# Nanobody substitutions at the RelE interface

The target is the addiction module toxin RelE from Pasteurellaceae.

Target sequence: MYQVYSANKYIQEFIDKKVSDSDYQRLMDVLEFMPNTRPFWGVTRFKYIFLNGIFLLYEIDETNKLVVILGVKFNNERKTFNFTRTPTQIKTIQKWINS

Starting nanobody, numbered sequentially along the chain: QVQLVESGGGLVQAGDSLRLSCAASGRTSSIFTMAWFRQAPGKEREFVAAIRLNPGSTYYADSVRGRFTISKDNAKNTVNLRMNSLKSEDTAIYYCAAHLYIDVDSPSDEDDYNYWGQGTQVTVSS

Predicted structure:
């Protein structure tokens, strides 16, 4: 069973405000128990889920049994899914993993 | 959403001990940090203690280090604050707080907490 966290507050705010409890539970069932079964996003190391119009990008730290949600959006948005890892986000994830 | 409910506050004498509890409900499986803040009358809310629920790392304000202990009960989604050697300056409303994300600067920054309880009063008489 994997521990699942949002990378930052903006991702969590989207999940809190835009993701229903039933969709949240379905996403968490995959992320907590079967995150490795999902496809990679292009040639990146990130995996994704599409569920009920929600596009969710994540990565797995297998050593720590950790899933980090790196991005989330509605698929019906005109903009492509755009995730950029800032140095601060990367540093925080590394700090959490190493502490 | 996450709901937080504090309990265990009350009136005690200086030197006494008291244990606060914070029970979390709702979307609790993804809580990254739980913390205690406090607010005395006429003062700004201040950080008391925090715990990262996985792996269990703890953080304390200097004013309570050595006297207060934060701990978790993973089976019950509950965080406890054991307060020993209480002083009159510990009198405050104590708030439980939580956030579900990892990219934060400090566990002591109240702006990083997106869920808050209603608070429990602790009064320490001399």

All structures and outcomes here are computed predictions, and none has been tested in the laboratory.

## CDR1 and CDR3 along the target's N-terminal region

The first mutant has aspartate in place of Arg27 and glutamate in place of Ser30 in CDR1, with aspartate in place of Tyr101 and isoleucine in place of Asn114 in CDR3. It is predicted to be severely damaging relative to the starting design, and no reliable binding pose emerges. In the starting design, Arg27 forms a salt bridge with target Asp21, while Tyr101 lies against target Ser6, Asn8, Lys9 and Gln12. An acid at position 27 may repel Asp21, but the four effects cannot be separated.

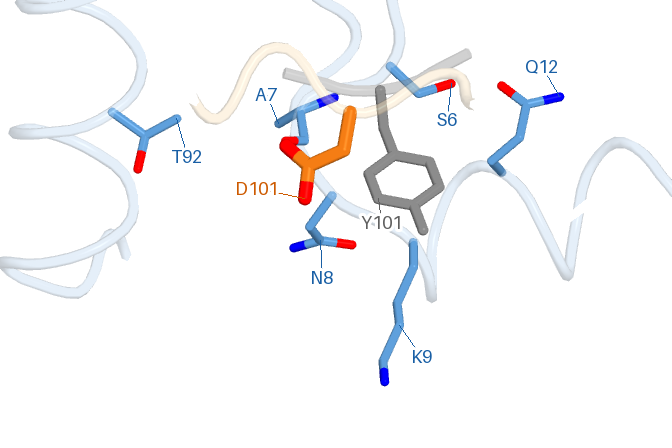
Aspartate (orange) in place of Tyr101 (gray), laid onto the earlier pose, with target residues including Ser6, Asn8, Lys9 and Gln12 in blue. These views use one predicted model apiece and draw its polar contacts as dashes; the discussion ignores those that don't recur across predictions.

Arginine in place of Ser29 in CDR1 is predicted to be tolerated. The serine hydrogen-bonds to target Glu32. Arginine makes this a salt bridge and adds hydrogen bonds to target Gln25 and, through its backbone, Gln3. The cost of ordering a long, solvated side chain may cancel these gains, and serine stays.

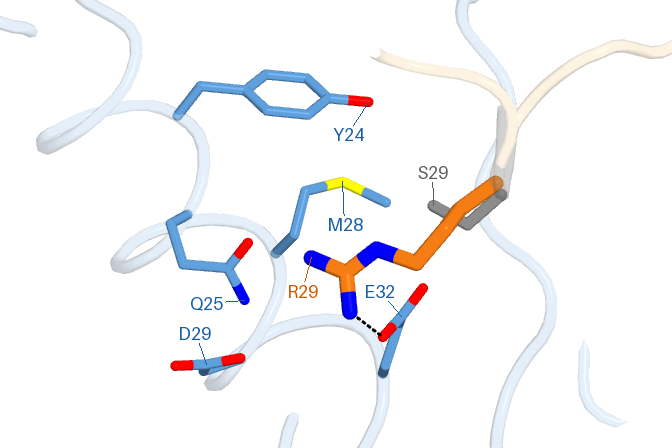
Arginine in place of Ser29, near target Gln25, Met28 and Glu32.

A mutant with glutamine in place of Arg27, glutamate in place of Asp103, and aspartate in place of both Tyr101 and Asn114 is predicted to be highly damaging. Its placement on the target is uncertain. It removes the positive charge facing target Asp21 and the ring beside target Asn8, and puts an acid near target Asp16. Any of these could contribute.

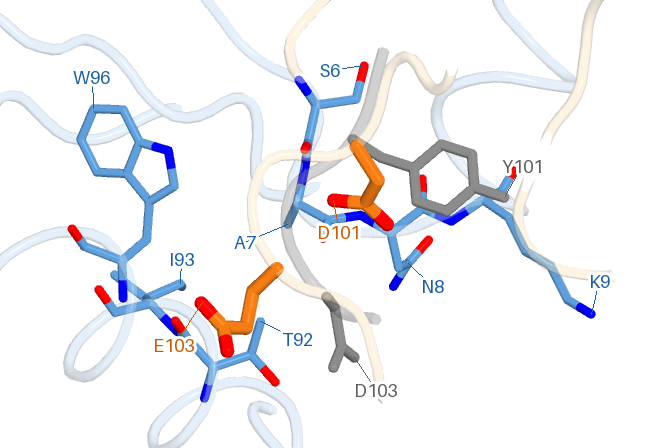
Aspartate in place of Tyr101 and glutamate in place of Asp103, laid onto the earlier pose near target Ala7, Asn8 and Lys9.

Valine in place of Ser30 is predicted to be damaging. The serine hydrogen-bonds to the backbone of Val4 in a target strand, whereas the mutant has no dependable pose. A branched, nonpolar side chain may sit poorly against the polar edge of that strand.

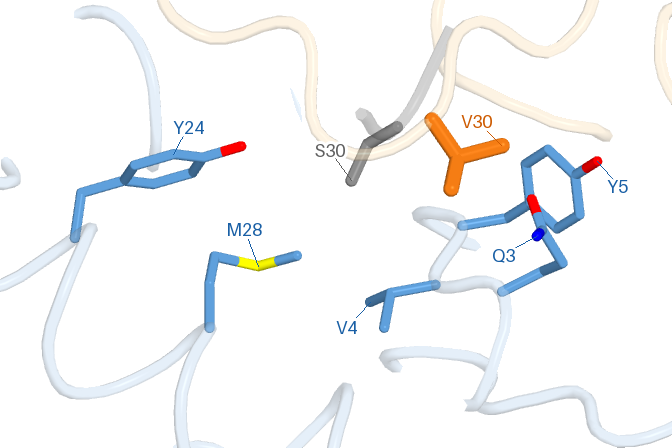
Valine in place of Ser30, beside target Gln3, Val4 and Tyr5.

Lysine in place of Arg27, tyrosine in place of Leu100, tryptophan in place of Tyr101 and phenylalanine in place of Tyr115 are together predicted to be severely damaging. No clear pose remains, although most of the substitutions look conservative. Lysine may not reproduce arginine's hydrogen bonds to the backbone of target Ile15 and Val19, and phenylalanine lacks the hydroxyl that Tyr115 offers target Asp16. Added bulk at positions 100 and 101 could also matter.

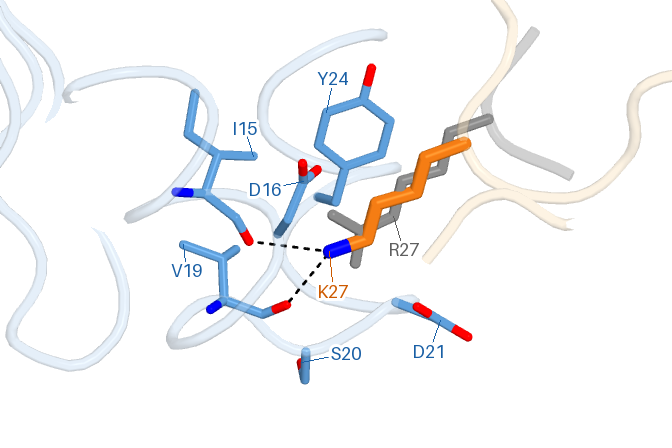
Lysine in place of Arg27, near target Ile15, Val19, Asp21 and Tyr24.

The next mutant carries valine in place of both Phe32 and Asn54, leucine in place of Tyr101 and histidine in place of Asn114, and is predicted to be strongly damaging. It cannot be placed with confidence. Phe32 in CDR1 normally rests on target Tyr5 and Trp96, while the two asparagines only graze the target. Losing the rings at positions 32 and 101 is therefore a plausible cause, though neither is isolated here.

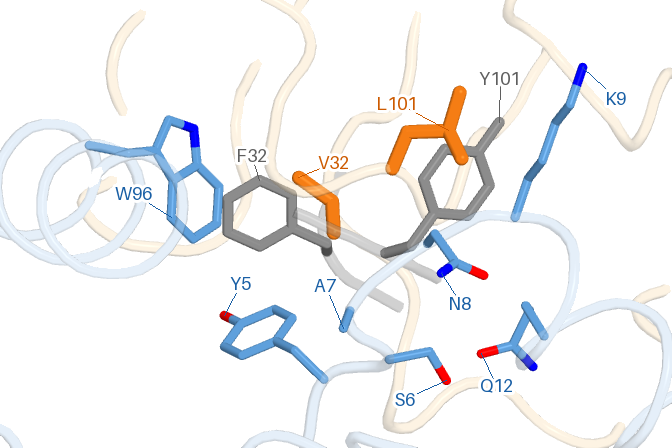
Leucine in place of Tyr101 and valine in place of Phe32, with target Tyr5, Asn8, Gln12 and Trp96.

## CDR1 beside target Glu32

Histidine in place of Ser29 is predicted to be tolerated. The hydrogen bond to target Glu32 gives way to packing against target Met28 and Glu32, and binder Ser30 gains contact with target Tyr5. The exchange appears to be about even, and it is not kept.

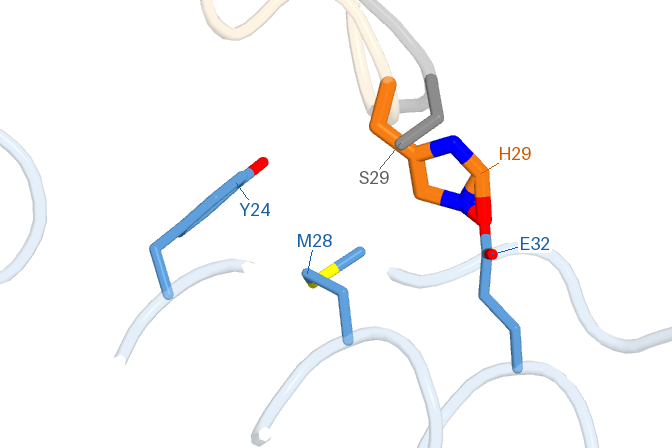
Histidine in place of Ser29, with target Tyr24, Met28 and Glu32.

One position along, histidine in place of Ser30 is predicted to be neutral. Like serine, it hydrogen-bonds to the backbone of target Val4. It also bonds to target Glu32 and lies along target Gln3 to Tyr5. Its polarity may explain why it fares better than valine, but the extra contacts bring no advantage, and the starting design remains the best design so far.

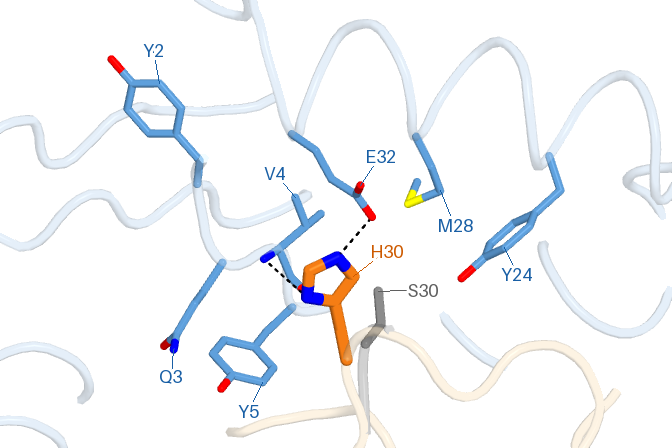
Histidine in place of Ser30, among target Gln3, Val4, Tyr5 and Glu32.

## CDR3 and its neighboring loops

Serine in place of Asn114, late in CDR3, is predicted to be advantageous. The asparagine only brushes Gln12 and Asp16 on a target helix, whereas serine hydrogen-bonds to Gln12. The backbones of binder Gln1, Leu100 and Asp111 also gain hydrogen bonds to target Asp16, Gln12 and Lys9, respectively. The shorter side chain may let the loop settle closer to the helix. This mutant becomes the best design so far.

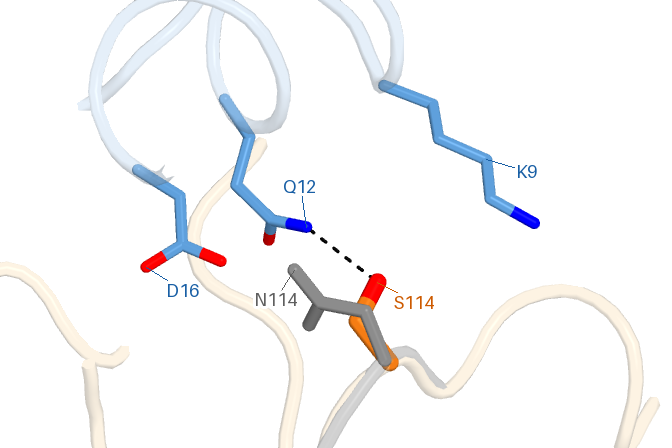
Serine in place of Asn114, facing target Lys9, Gln12 and Asp16.

On that background, leucine in place of Arg27, tryptophan in place of Tyr101, phenylalanine in place of Asp105 and alanine in place of Asp111 are predicted to be severely damaging. No trustworthy pose results. Asp105 has no stable target contact to lose, and Asp111 binds target Lys9 through its backbone, so suspicion falls more on the lost charge at position 27 and the larger ring at 101.

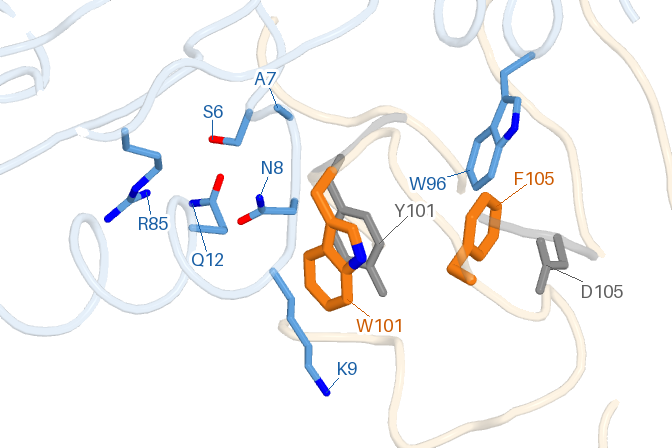
Tryptophan in place of Tyr101 and phenylalanine in place of Asp105, with target Asn8, Lys9, Arg85 and Trp96.

Combining tyrosine in place of both Arg27 and Asn54, glutamate in place of Leu100 and valine in place of Ile102 is predicted to be highly damaging. Beforehand, Leu100 and Ile102 both pair with the backbone of target Ser6, and Ile102 nestles against target Tyr5, Ala7 and Val68. The mutant's pose is too uncertain to show what survives. Removing the salt bridge from Arg27 is one possible cause among several.

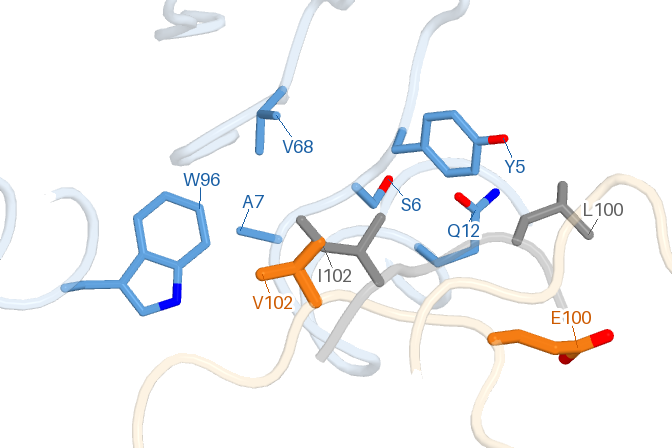
Valine in place of Ile102 and glutamate in place of Leu100, with target Tyr5, Ser6, Gln12 and Val68.

Tyrosine in place of Ile102, on its own, is predicted to be strongly damaging. The backbone bond to target Ser6 survives, but the side chain leaves target Tyr5, Ala7 and Val68 for Thr92 and Ile93. Binder Asp103 loses its backbone pairing with target Ala7, and the backbone bonds from binder Gln1 and Leu100 to the target helix disappear. The ring is probably too large for this hydrophobic site and displaces the loop.

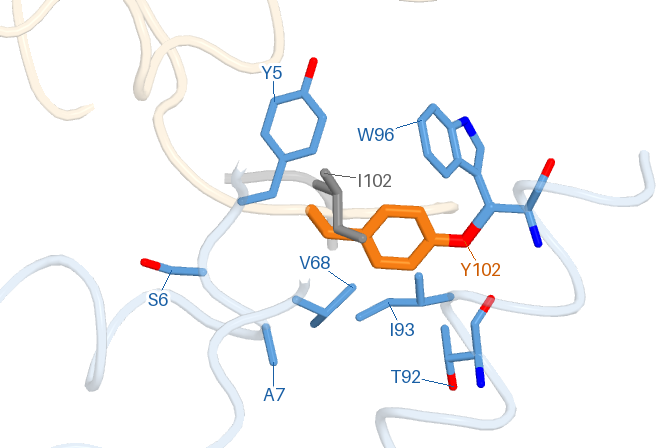
Tyrosine in place of Ile102, among target Tyr5, Ala7, Val68, Thr92 and Ile93.

In CDR1, glycine in place of Ser29 is predicted to be tolerated. It gives up the hydrogen bond to target Glu32 and only skims target Gln3 and Val4, while binder Pro55 gains contact with target Ile97. Together with the arginine and histidine mutants, this suggests that the side chain here matters little. Serine is retained.

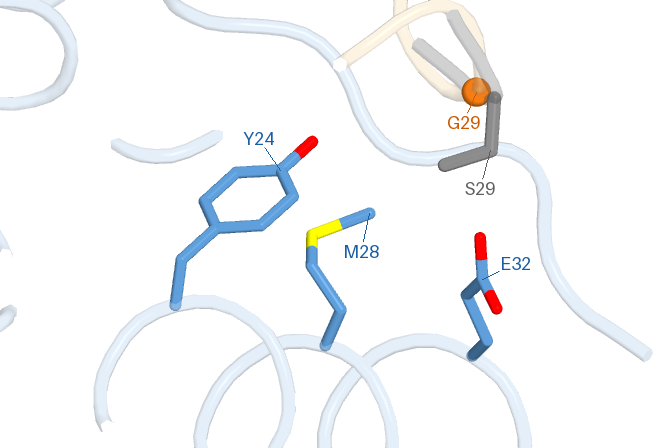
Glycine in place of Ser29, near target Tyr24, Met28 and Glu32.

Lysine in place of Tyr101 is predicted to be severely damaging. The tyrosine spreads across target Ser6, Asn8, Lys9 and Gln12, and with lysine no convincing pose is found. This single substitution shows that the position matters in its own right. A flexible chain probably cannot replace the ring's broad surface, and its charge may be unwelcome beside target Lys9.

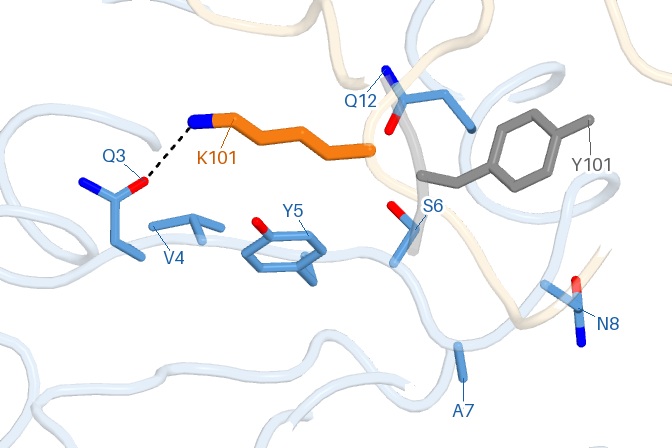
Lysine in place of Tyr101, with target Tyr5, Ser6, Asn8 and Gln12.

Glycine in place of Leu100 is predicted to be advantageous. Leucine's packing against target Gln12 goes, but the backbone hydrogen bonds to target Ser6 and Gln12 remain, and binder Tyr115 now rests on Gln12. Removing the side chain may make room for that ring. The gain comes despite lost hydrogen bonds from the backbone of binder Gln1 to target Asp16 and from binder Ser30 to target Val4. Gly100 joins Ser114 in the best design so far.

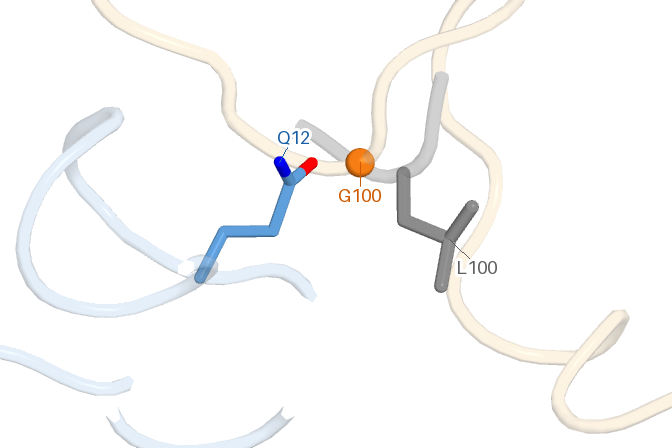
Glycine in place of Leu100, beside target Gln12.

## The flank at target Asp16 and Asp21

Isoleucine in place of Arg27 is predicted to be highly damaging. Arginine pairs with target Asp21, hydrogen-bonds to the backbone of target Ile15 and Val19, and lies against target Tyr24. Isoleucine offers only packing, against target Tyr24, Gln25 and Met28. Binder Gln1 picks up contacts with target Val19, Asp21 and Tyr24, but apparently cannot stand in for the charged guanidinium group.

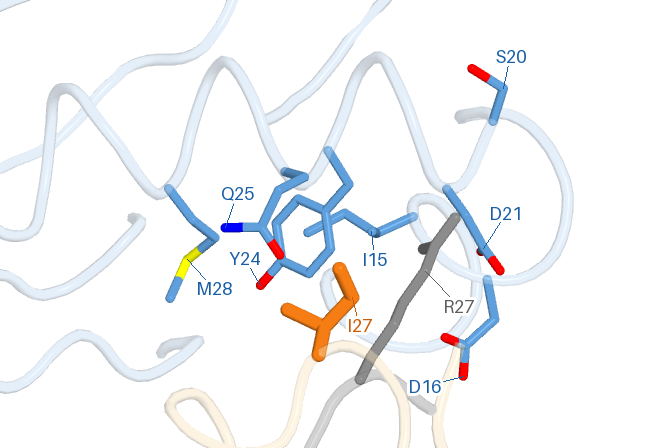
Isoleucine in place of Arg27, near target Asp21, Tyr24, Gln25 and Met28.

At the end of CDR3, glycine in place of Tyr115 is predicted to be strongly damaging. The tyrosine covers target Gln12 and Asp16 and hydrogen-bonds to the latter, while glycine makes no lasting contact. Binder Asp111 also loses its bond to target Lys9. The ring seems to brace CDR3 against the helix, and a new bond from binder Ser29 to target Tyr24 does not compensate.

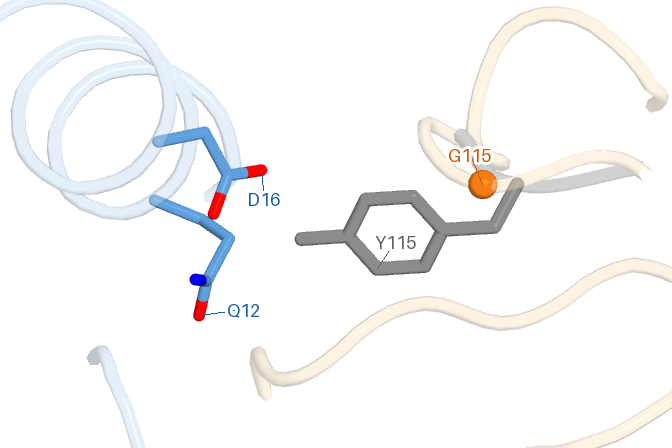
Glycine in place of Tyr115, opposite target Gln12 and Asp16.

## The three loops around target Tyr5 and the C-terminal helix

A mutant with leucine in place of both Arg27 and Tyr59, tyrosine in place of Pro55 and methionine in place of Asp103 is predicted to be severely damaging. In CDR2, Tyr55 lies against target Tyr5, Ile93 and Ile97, Asn54 gains hydrogen bonds to target Gln3 and Tyr5, and Leu59 loses a marginal contact with target Ser99. Met103 keeps the backbone bond to target Ala7 and reaches target Gln89. Leu27, however, touches target Asp21 and Tyr24 without any of arginine's polar bonds. That loss plausibly outweighs the gains, in line with the isoleucine mutant.

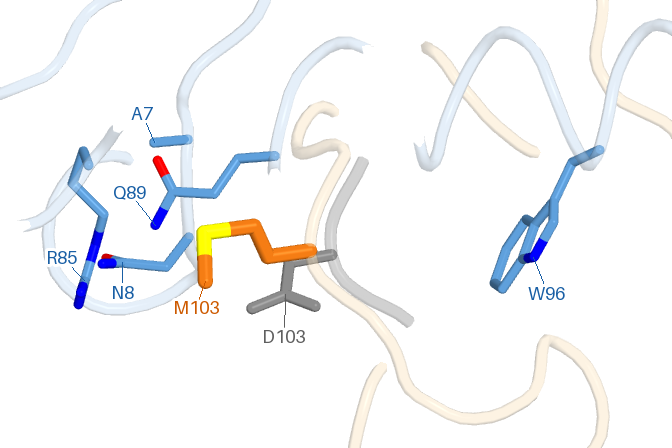
Methionine in place of Asp103, with target Ala7, Asn8, Arg85 and Gln89.

Serine in place of Thr28, tyrosine in place of Phe32, arginine in place of Ser57 and valine in place of Ile102 are jointly predicted to be advantageous. Tyr32 contacts target Trp96 as well as Tyr5, where the preceding design's phenylalanine reaches only Tyr5. Val102 gives up target Val68 and Ile97, keeps Tyr5, Ala7 and Ile93, and pairs with the backbone of Ala7 as well as Ser6. Arg57 loses serine's hydrogen bond to target Ser99, and position 28 still has no steady contact. Binder Ser29 and Ser30 gain bonds to target Gln3 and Val4. A closer fit along the target strand may explain the gain, but no single substitution can be credited. All four are kept.

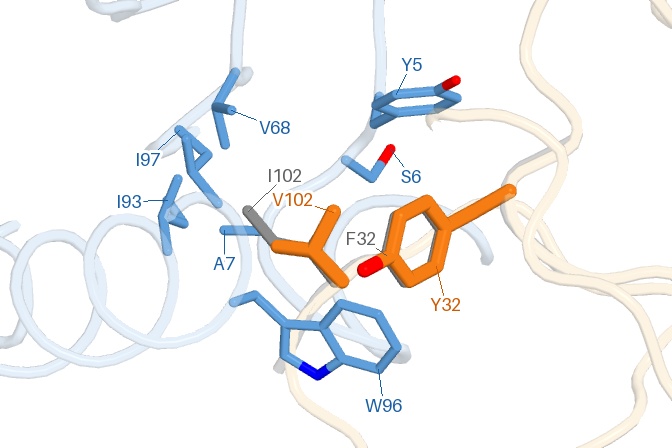
Valine in place of Ile102 and tyrosine in place of Phe32, with target Tyr5, Ala7, Ile93 and Trp96.

## The interface as a whole

The best design overall carries Ser28, Tyr32, Arg57, Gly100, Val102 and Ser114. It is predicted to be far better than the starting design, and its interface is modelled with confidence.

Final sequence: QVQLVESGGGLVQAGDSLRLSCAASGRSSSIYTMAWFRQAPGKEREFVAAIRLNPGRTYYADSVRGRFTISKDNAKNTVNLRMNSLKSEDTAIYYCAAHGYVDVDSPSDEDDYSYWGQGTQVTVSS

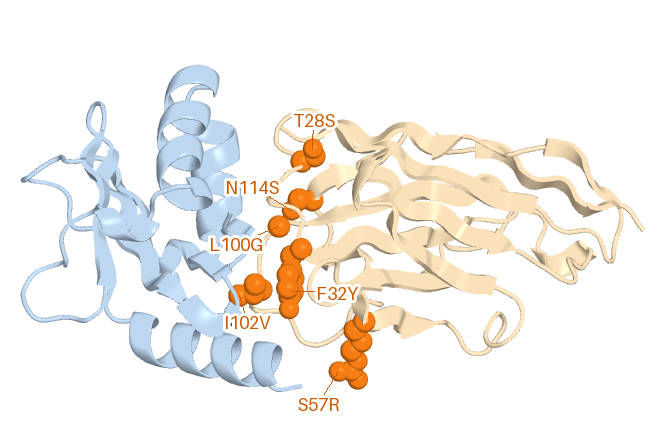
The final complex, with the target in pale blue, the binder in pale orange and side chains that differ from the start as orange spheres.

The predictions favor a binder whose CDR3 backbone, from position 100 to 103, pairs with target Ser6 and Ala7. Within that stretch they favor tyrosine at 101 and a compact aliphatic residue, valine or isoleucine, at 102. Against the target helix bearing Gln12 and Asp16, they favor tyrosine at 115 with small residues nearby, namely glycine at 100 and serine at 114.

In CDR1, they favor arginine at 27 for target Asp21 and the adjacent backbone, and a polar residue at 30. An aromatic ring at 32 appears to suit target Tyr5 and Trp96, though that position is never changed alone. Position 29 accepts very different side chains without benefit.

The predictions argue against replacing Arg27, Tyr101 or Tyr115, since every mutant that does so fares far worse. They also disfavor a bulky ring at 102 and valine at 30. Extra contacts at the edge of the interface are not expected to make up for the loss of an anchoring residue.